# Designing a minibinder for corrinoid adenosyltransferase

The target is a bacterial corrinoid adenosyltransferase.

Target sequence: MGFKIYTKAGDDGKTGLIGGERVSKHHIRVESYGTVDELNSHIGMIRCHVKGKTEEILLAEVQNDLFTIGSFLASAASSNISLPELGEEKIGRLESEIDRLTAVLPELKNFILPGGSIQGAQAHVARCVCRRAERLVVQLSDIEDVPAFVIKYLNRLSDYLFTLARFLDHQNGGIEIIWKPEK

Starting binder: SRLIRYFRYASEQFSPSITLQVGLNRLEEETDPDEKRELREFIAEVAGRVDKDSNFYKKNRDRFEAVYRALR

Structure prediction before any mutation:
Amino acid sequence: MGFKIYTKAGDDGKTGLIGGERVSKHHIRVESYGTVDELNSHIGMIRCHVKGKTEEILLAEVQNDLFTIGSFLASAASSNISLPELGEEKIGRLESEIDRLTAVLPELKNFILPGGSIQGAQAHVARCVCRRAERLVVQLSDIEDVPAFVIKYLNRLSDYLFTLARFLDHQNGGIEIIWKPEK
Amino acid sequence: SRLIRYFRYASEQFSPSITLQVGLNRLEEETDPDEKRELREFIAEVAGRVDKDSNFYKKNRDRFEAVYRALR
Repeated sequence: MGFKIYTKAGDDGKTGLIGGERVSKHHIRVESYGTVDELNSHIGMIRCHVKGKTEEILLAEVQNDLFTIGSFLASAASSNISLPELGEEKIGRLESEIDRLTAVLPELKNFILPGGSIQGAQAHVARCVCRRAERLVVQLSDIEDVPAFVIKYLNRLSDYLFTLARFLDHQNGGIEIIWKPEK
Repeated sequence: SRLIRYFRYASEQFSPSITLQVGLNRLEEETDPDEKRELREFIAEVAGRVDKDSNFYKKNRDRFEAVYRALR
């Protein structure tokens, strides 16, 4: 085993245009799973704020799901890699947790500005990264087969992260900063 | 209107579901008939982008149907 801890394959910058279309596809794939990995790191940061709380349980499940999704996205389209242990029950789990958190939050009548607490602000950063990951996966799905589940999961996860950000503000003595459009 | 411009931006940044949650709740408090109509039109447009099997859509089905009725 002469495998290096790291390779320089990505360190030379972009691969350049070799048949254009193939380079773009590889770039989109790399950005997709790289962004999912970045998202997972942000989820880990949020999890540190909720250690020992109910929310930690779902966040740990999400981290496992994101690792599975990322490994799938990193696989070549011709590989026999599947999405093991990821089905519609994962969407239902996210929705149930959105509903549970929503039940203890004030009605959302206005858009809010991120930053009611450090914990809520971190959840909003994760939400933004999650939405970027979703956009990249949508772009990838235009040029190769990507299970619709992946996009649906990321979409629902971004809704959970929004709701979690509100919950963390609430739990940590933060005040929701209301944005109201000028009439 | 300026309000609808902000709602369109929010639907791209937060999500259709979050934007509709705000829109439905604002509609219930809005008294200006022109603003109500504009908001209903926006809600109807964006509701087409939401998973109709989602908990969010099912919980709000009657509210969406009321919007559709008011627009005919």

Every structure and outcome here is a computed prediction, and nothing is measured.

## The target loop around Leu108 and Phe111

If we swap the binder's phenylalanine 7 to leucine, does it hold on to the target any differently?

Result: Yes, it is predicted to lose hold compared with the starting design, our first reference. Either side chain reaches from helix 1 to the target's Phe111, and the variant adds a hydrogen bond from binder Arg26 to target Asn110. An aromatic ring probably fits against Phe111 better than the smaller leucine does.

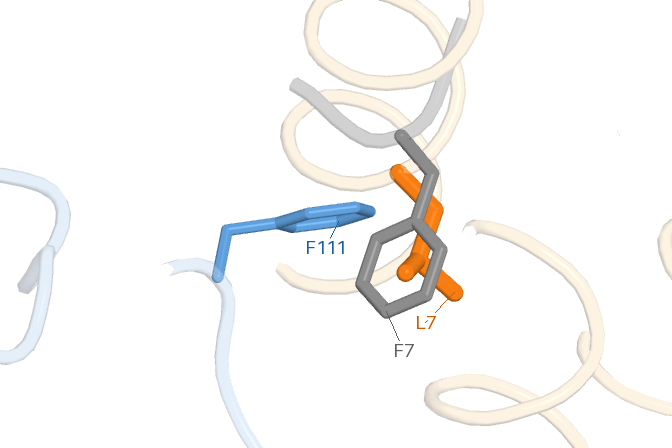
Phenylalanine 7 to leucine beside target Phe111, with the old side chain gray, the new one orange and the target blue. Only one of the repeated predictions is pictured each time, with dashes for its possible hydrogen bonds; some don't hold up in repeat predictions, and the text doesn't count them.

What happens to binding if we change glutamine 21 to isoleucine in the binder's helix 2?

Result: Predicted binding gets much weaker. Glutamine rests against the target's Leu108, which isoleucine only grazes. Binder Thr19 also loses contact with target Phe111, and binder Asp51 loses its salt bridges to target Lys152 and Arg156. The shorter, branched side chain may change how the whole binder sits.

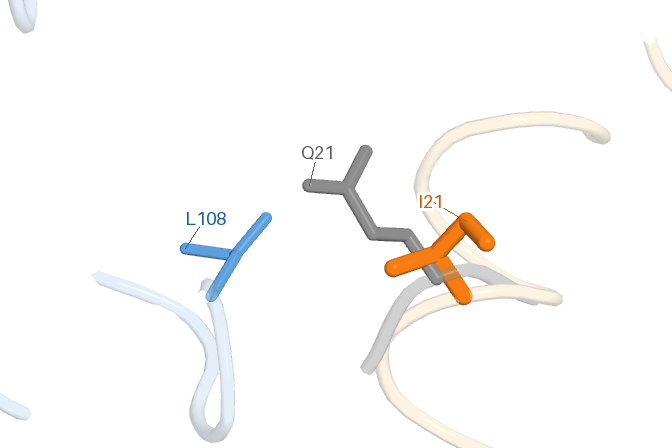
Glutamine 21 to isoleucine, shown with target Leu108.

## Charged patches near Glu107, Asp99 and Arg156

How should a binder combining glutamate 28 to lysine and lysine 59 to isoleucine rank against the reference?

Result: Far below it in predicted binding. On helix 2, Lys28 removes a negative charge near the target's Glu107 but hardly reaches that residue. On helix 4, Ile59 gives up the salt bridge to target Asp99. Binder Thr19, Asp51 and Asn55 also lose contacts. The missing bridge is a plausible cause, but neither swap is tested alone.

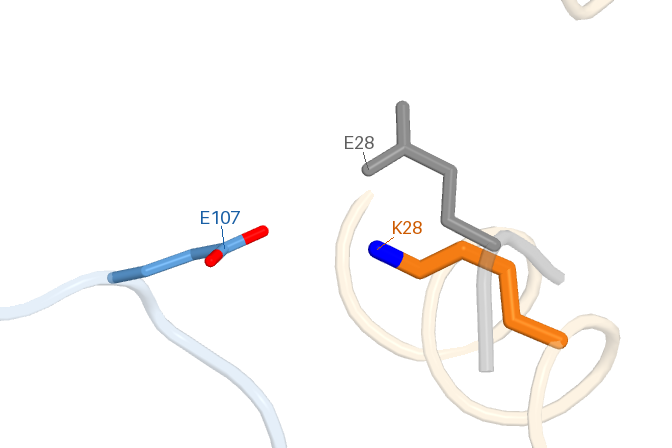
Glutamate 28 to lysine, shown with target Glu107.

Is it bad news for the binder if we change glutamate 12 to arginine and asparagine 55 to arginine?

Result: Yes, modelled binding is worse. In helix 1, position 12 loses its backbone hydrogen bond to target Arg131. In helix 4, Arg55 keeps the contacts with target Glu95, adds a hydrogen bond to Ser96, and forms a salt bridge with Asp99 where asparagine made a hydrogen bond. Arginine looks well suited to this acidic patch, yet richer contacts at one site do not guarantee a better design.

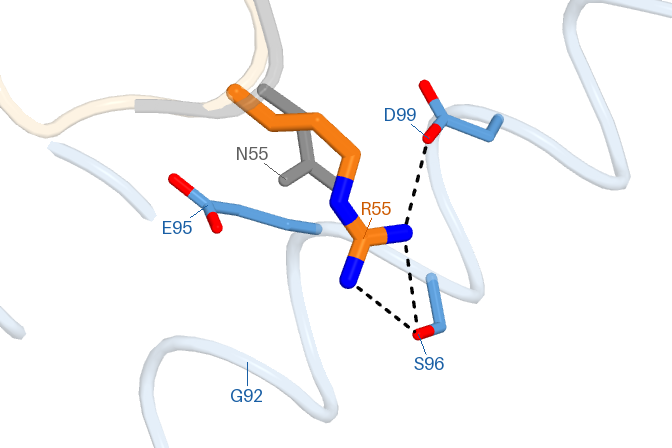
Asparagine 55 to arginine, shown with target Glu95, Ser96 and Asp99.

Could aspartate 51 to asparagine, together with asparagine 55 to histidine, cost the binder some of its grip?

Result: Yes, the predicted grip loosens greatly. The binder's loop residue Asp51 pairs with the target's positive Lys152 and Arg156, while neutral asparagine finds no lasting partner. Binder His55 still touches target Glu95 and bonds to Asp99, but loses the backbone hydrogen bond to Glu95. Removing the negative charge likely matters, though the paired swaps leave the blame uncertain.

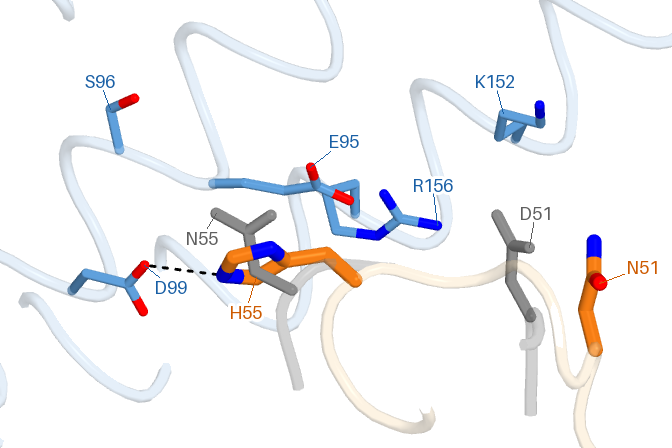
Aspartate 51 to asparagine and asparagine 55 to histidine, shown with target Glu95, Asp99, Lys152 and Arg156.

## The target's aromatic residues and Asp159

If we swap tyrosine 9 to arginine in helix 1, does the binder hold on any differently?

Result: Yes, it is predicted to hold on better, and this variant becomes the reference. Tyrosine has no stable contact, whereas arginine lies against the target's Trp179, perhaps because a positive side chain is drawn to an aromatic face. Binder Tyr6 now also touches target Phe111 and hydrogen bonds to the backbones of Phe111 and Trp179. These gains seem to outweigh the lost backbone bonds from binder Glu12 and Gln13 to the target's Arg127 and Arg131 patch.

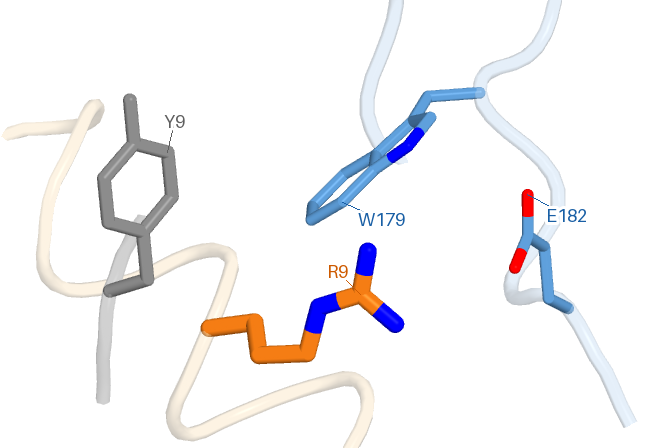
Tyrosine 9 to arginine, shown with target Trp179 and Glu182.

With Arg9 in place, what happens if we change the binder's serine 17 to threonine?

Result: Computed binding is roughly unchanged, so serine stays. From helix 2, serine only brushes the target's Asp159, while threonine sits against it and forms a hydrogen bond. Binder Tyr6 loses its bond to the backbone of target Trp179, which may offset the gain.

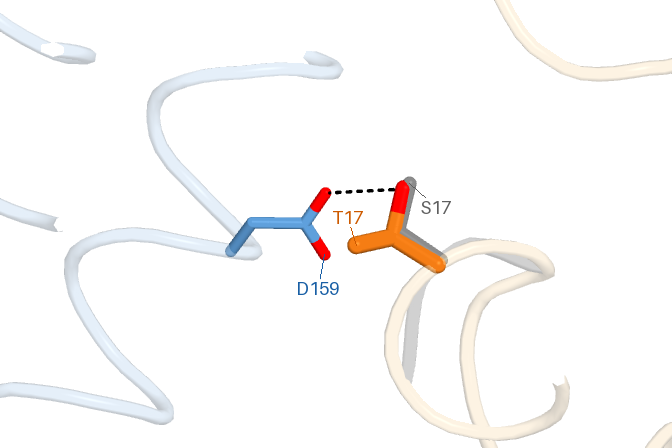
Serine 17 to threonine, shown with target Asp159.

How does phenylalanine 7 to leucine rank now that the binder carries Arg9?

Result: Below the reference in predicted binding. Leucine again keeps the contact with target Phe111. Binder Arg26 gains hydrogen bonds to target Asn110 and the Lys109 backbone, while binder Asn25 loses touch with Lys109. The same setback in two backgrounds strengthens the case for a ring here.

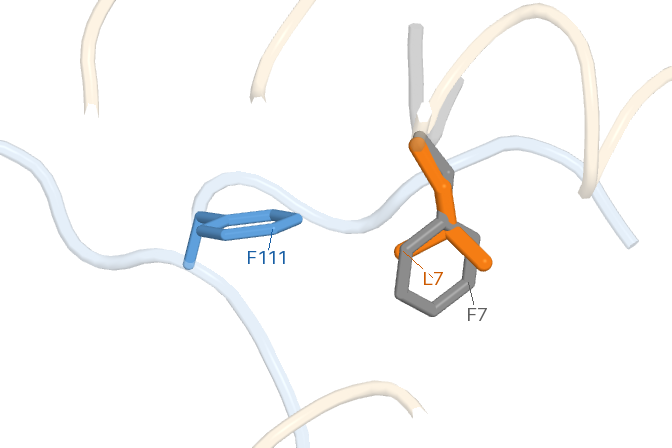
Phenylalanine 7 to leucine, shown with target Phe111.

Could phenylalanine 14 to methionine, in the loop after helix 1, loosen the binder's grip?

Result: No, the expected grip stays about as before, and the reference stands. Phenylalanine meets the target's Phe111 and Phe162, while methionine keeps only Phe111. A flexible hydrophobic chain appears to be an adequate substitute.

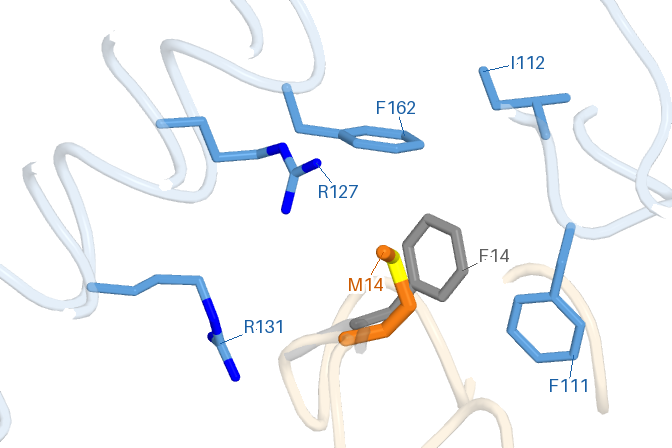
Phenylalanine 14 to methionine, shown with target Phe111, Arg127 and Phe162.

If we swap alanine 10 to glycine and glycine 48 to leucine, does the binder's hold change?

Result: Yes, the predicted hold improves, and both swaps join Arg9 in the new reference. In helix 1, alanine leans on the target's Phe111 and Trp179, which glycine scarcely reaches. Position 48, in helix 3, has no stable target contact before or after. Elsewhere, binder Phe14 gains contact with target Arg127, and binder Arg26 with target Lys109, while binder Tyr6 loses its bond to the Trp179 backbone.

The swapped residues' own contacts do not explain the gain. Glycine might let the binder settle differently, or leucine might steady helix 3, but neither can be credited alone.

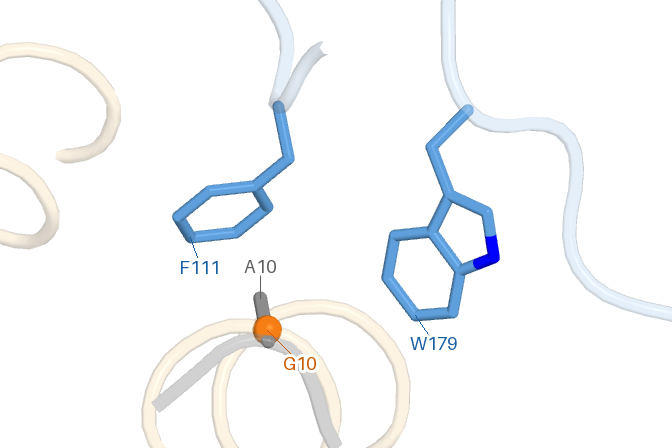
Alanine 10 to glycine, shown with target Phe111 and Trp179.

What happens to binding if we now change the binder's phenylalanine 14 to valine?

Result: Very little, according to the prediction, and phenylalanine stays. Valine keeps the contact with target Phe111 but gives up Arg127 and Phe162. Reaching those residues from this position therefore seems dispensable.

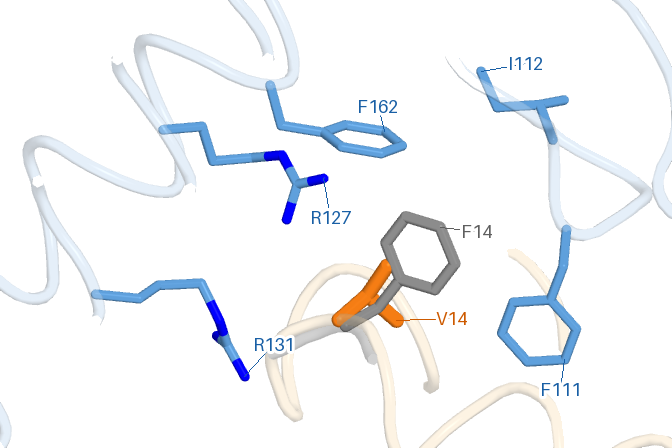
Phenylalanine 14 to valine, shown with target Phe111, Arg127 and Phe162.

## The binder's helix 2 and loops

Where does the binder rank with valine 22 to arginine?

Result: Far below the reference in modelled binding. Valine nestles against the target's Leu108, Asn110 and Phe111. Arginine keeps Asn110 and Phe111 but trades Leu108 for Lys109, bonding to its backbone. Meanwhile, binder Arg26 and Glu29 stop resting against Lys109. A long, positive side chain probably suits this partly hydrophobic spot poorly, especially beside a lysine.

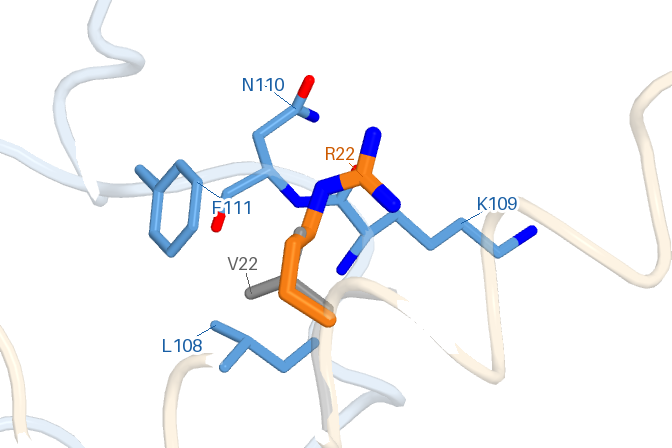
Valine 22 to arginine, shown with target Leu108, Lys109, Asn110 and Phe111.

Would phenylalanine 14 to serine, along with serine 54 to asparagine, be bad news for the binder?

Result: Yes, binding is predicted to weaken. Ser14 still touches target Phe111 but no longer Arg127 or Phe162. Loop position 54 stays marginal, skimming target Arg156 and Asp159 instead of Glu95 and Arg156, and binder Asp51 loses its salt bridges. Valine sheds the same contacts at position 14 without harm, so serine's small, polar side chain or the disturbed Asp51 is a likelier explanation. This variant cannot separate them.

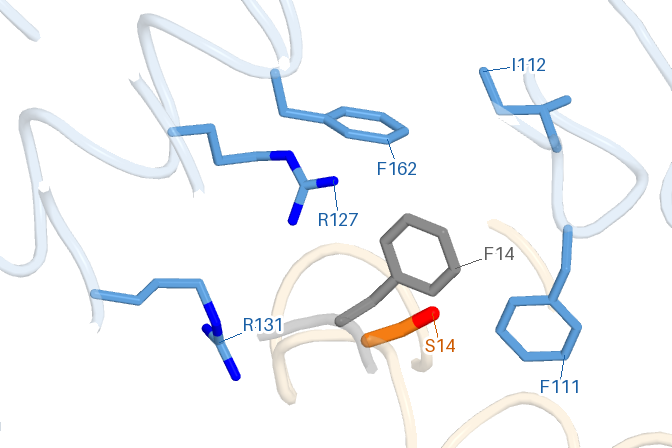
Phenylalanine 14 to serine, shown with target Phe111, Arg127 and Phe162.

Could serine 17 to histidine cost the binder some grip?

Result: No, the computed grip is about the same, and the swap is not kept. Histidine lies against the target's Arg156 and Asp159 and hydrogen bonds to the latter, which serine hardly reaches. However, binder Asp51 loses its salt bridge to Arg156, so one interaction may simply replace another.

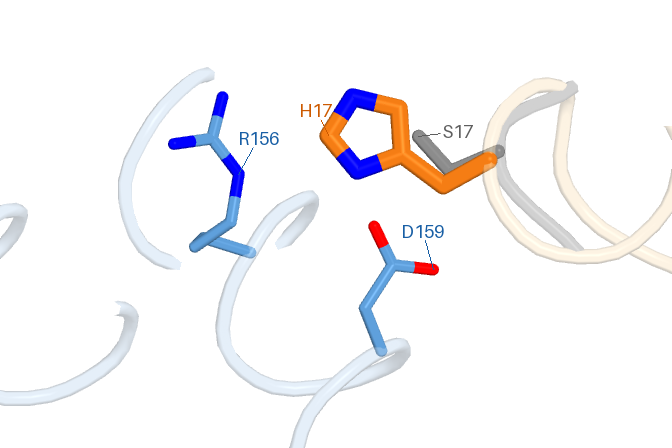
Serine 17 to histidine, shown with target Arg156 and Asp159.

If we swap phenylalanine 14 to tyrosine, does the binder hold on any differently?

Result: Not really; the predicted hold is much as before, and the reference stands. Tyrosine preserves the contacts with target Phe111, Arg127 and Phe162 and adds a hydrogen bond to the backbone of target Ile112. That bond may only repay the cost of taking a hydroxyl group out of water.

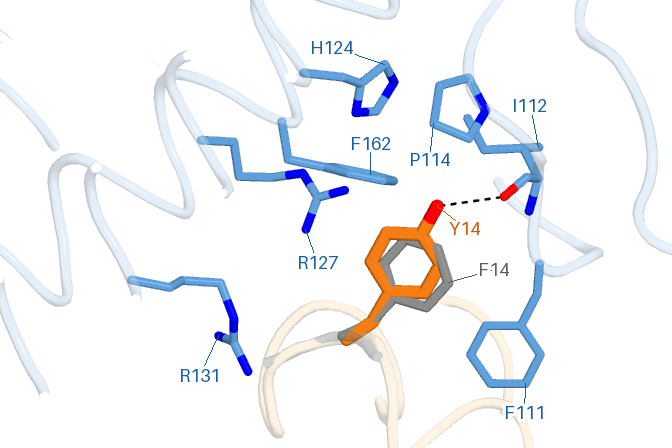
Phenylalanine 14 to tyrosine, shown with target Phe111, Ile112, Arg127 and Phe162.

## The whole interface

The best design carries tyrosine 9 to arginine, alanine 10 to glycine and glycine 48 to leucine. Its predicted binding is far better than the starting design's, and its interface is modelled with confidence.

Final binder: SRLIRYFRRGSEQFSPSITLQVGLNRLEEETDPDEKRELREFIAEVALRVDKDSNFYKKNRDRFEAVYRALR

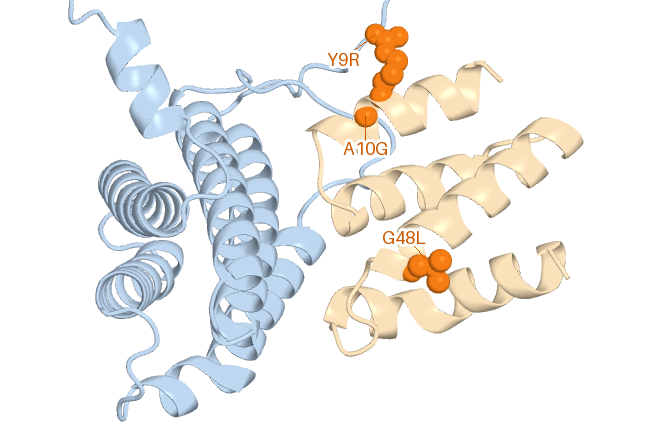
The final complex, with the target pale blue, the binder pale orange and the side chains that differ from the start as orange spheres.

The predictions favor a binder that covers the target's Phe111 and its neighbors with largely nonpolar side chains, here Tyr6, Phe7, Phe14, Ile18, Thr19 and Val22. Position 7 prefers phenylalanine to leucine, and position 22 strongly prefers compact valine to arginine. Position 14 accepts a range of hydrophobic or aromatic residues. Arginine at position 9 is favored beside target Trp179, while binder Gly10 and Leu48 are supported only as a pair.

Around that core, the predictions favor keeping complementary charges: binder Asp51 against target Lys152 and Arg156, and binder Lys59 against target Asp99, although each is replaced only alongside another swap. They also argue against isoleucine in place of binder Gln21. Avoid adding hydrogen bonds for their own sake, since those introduced at binder positions 14 and 17 bring no clear predicted gain.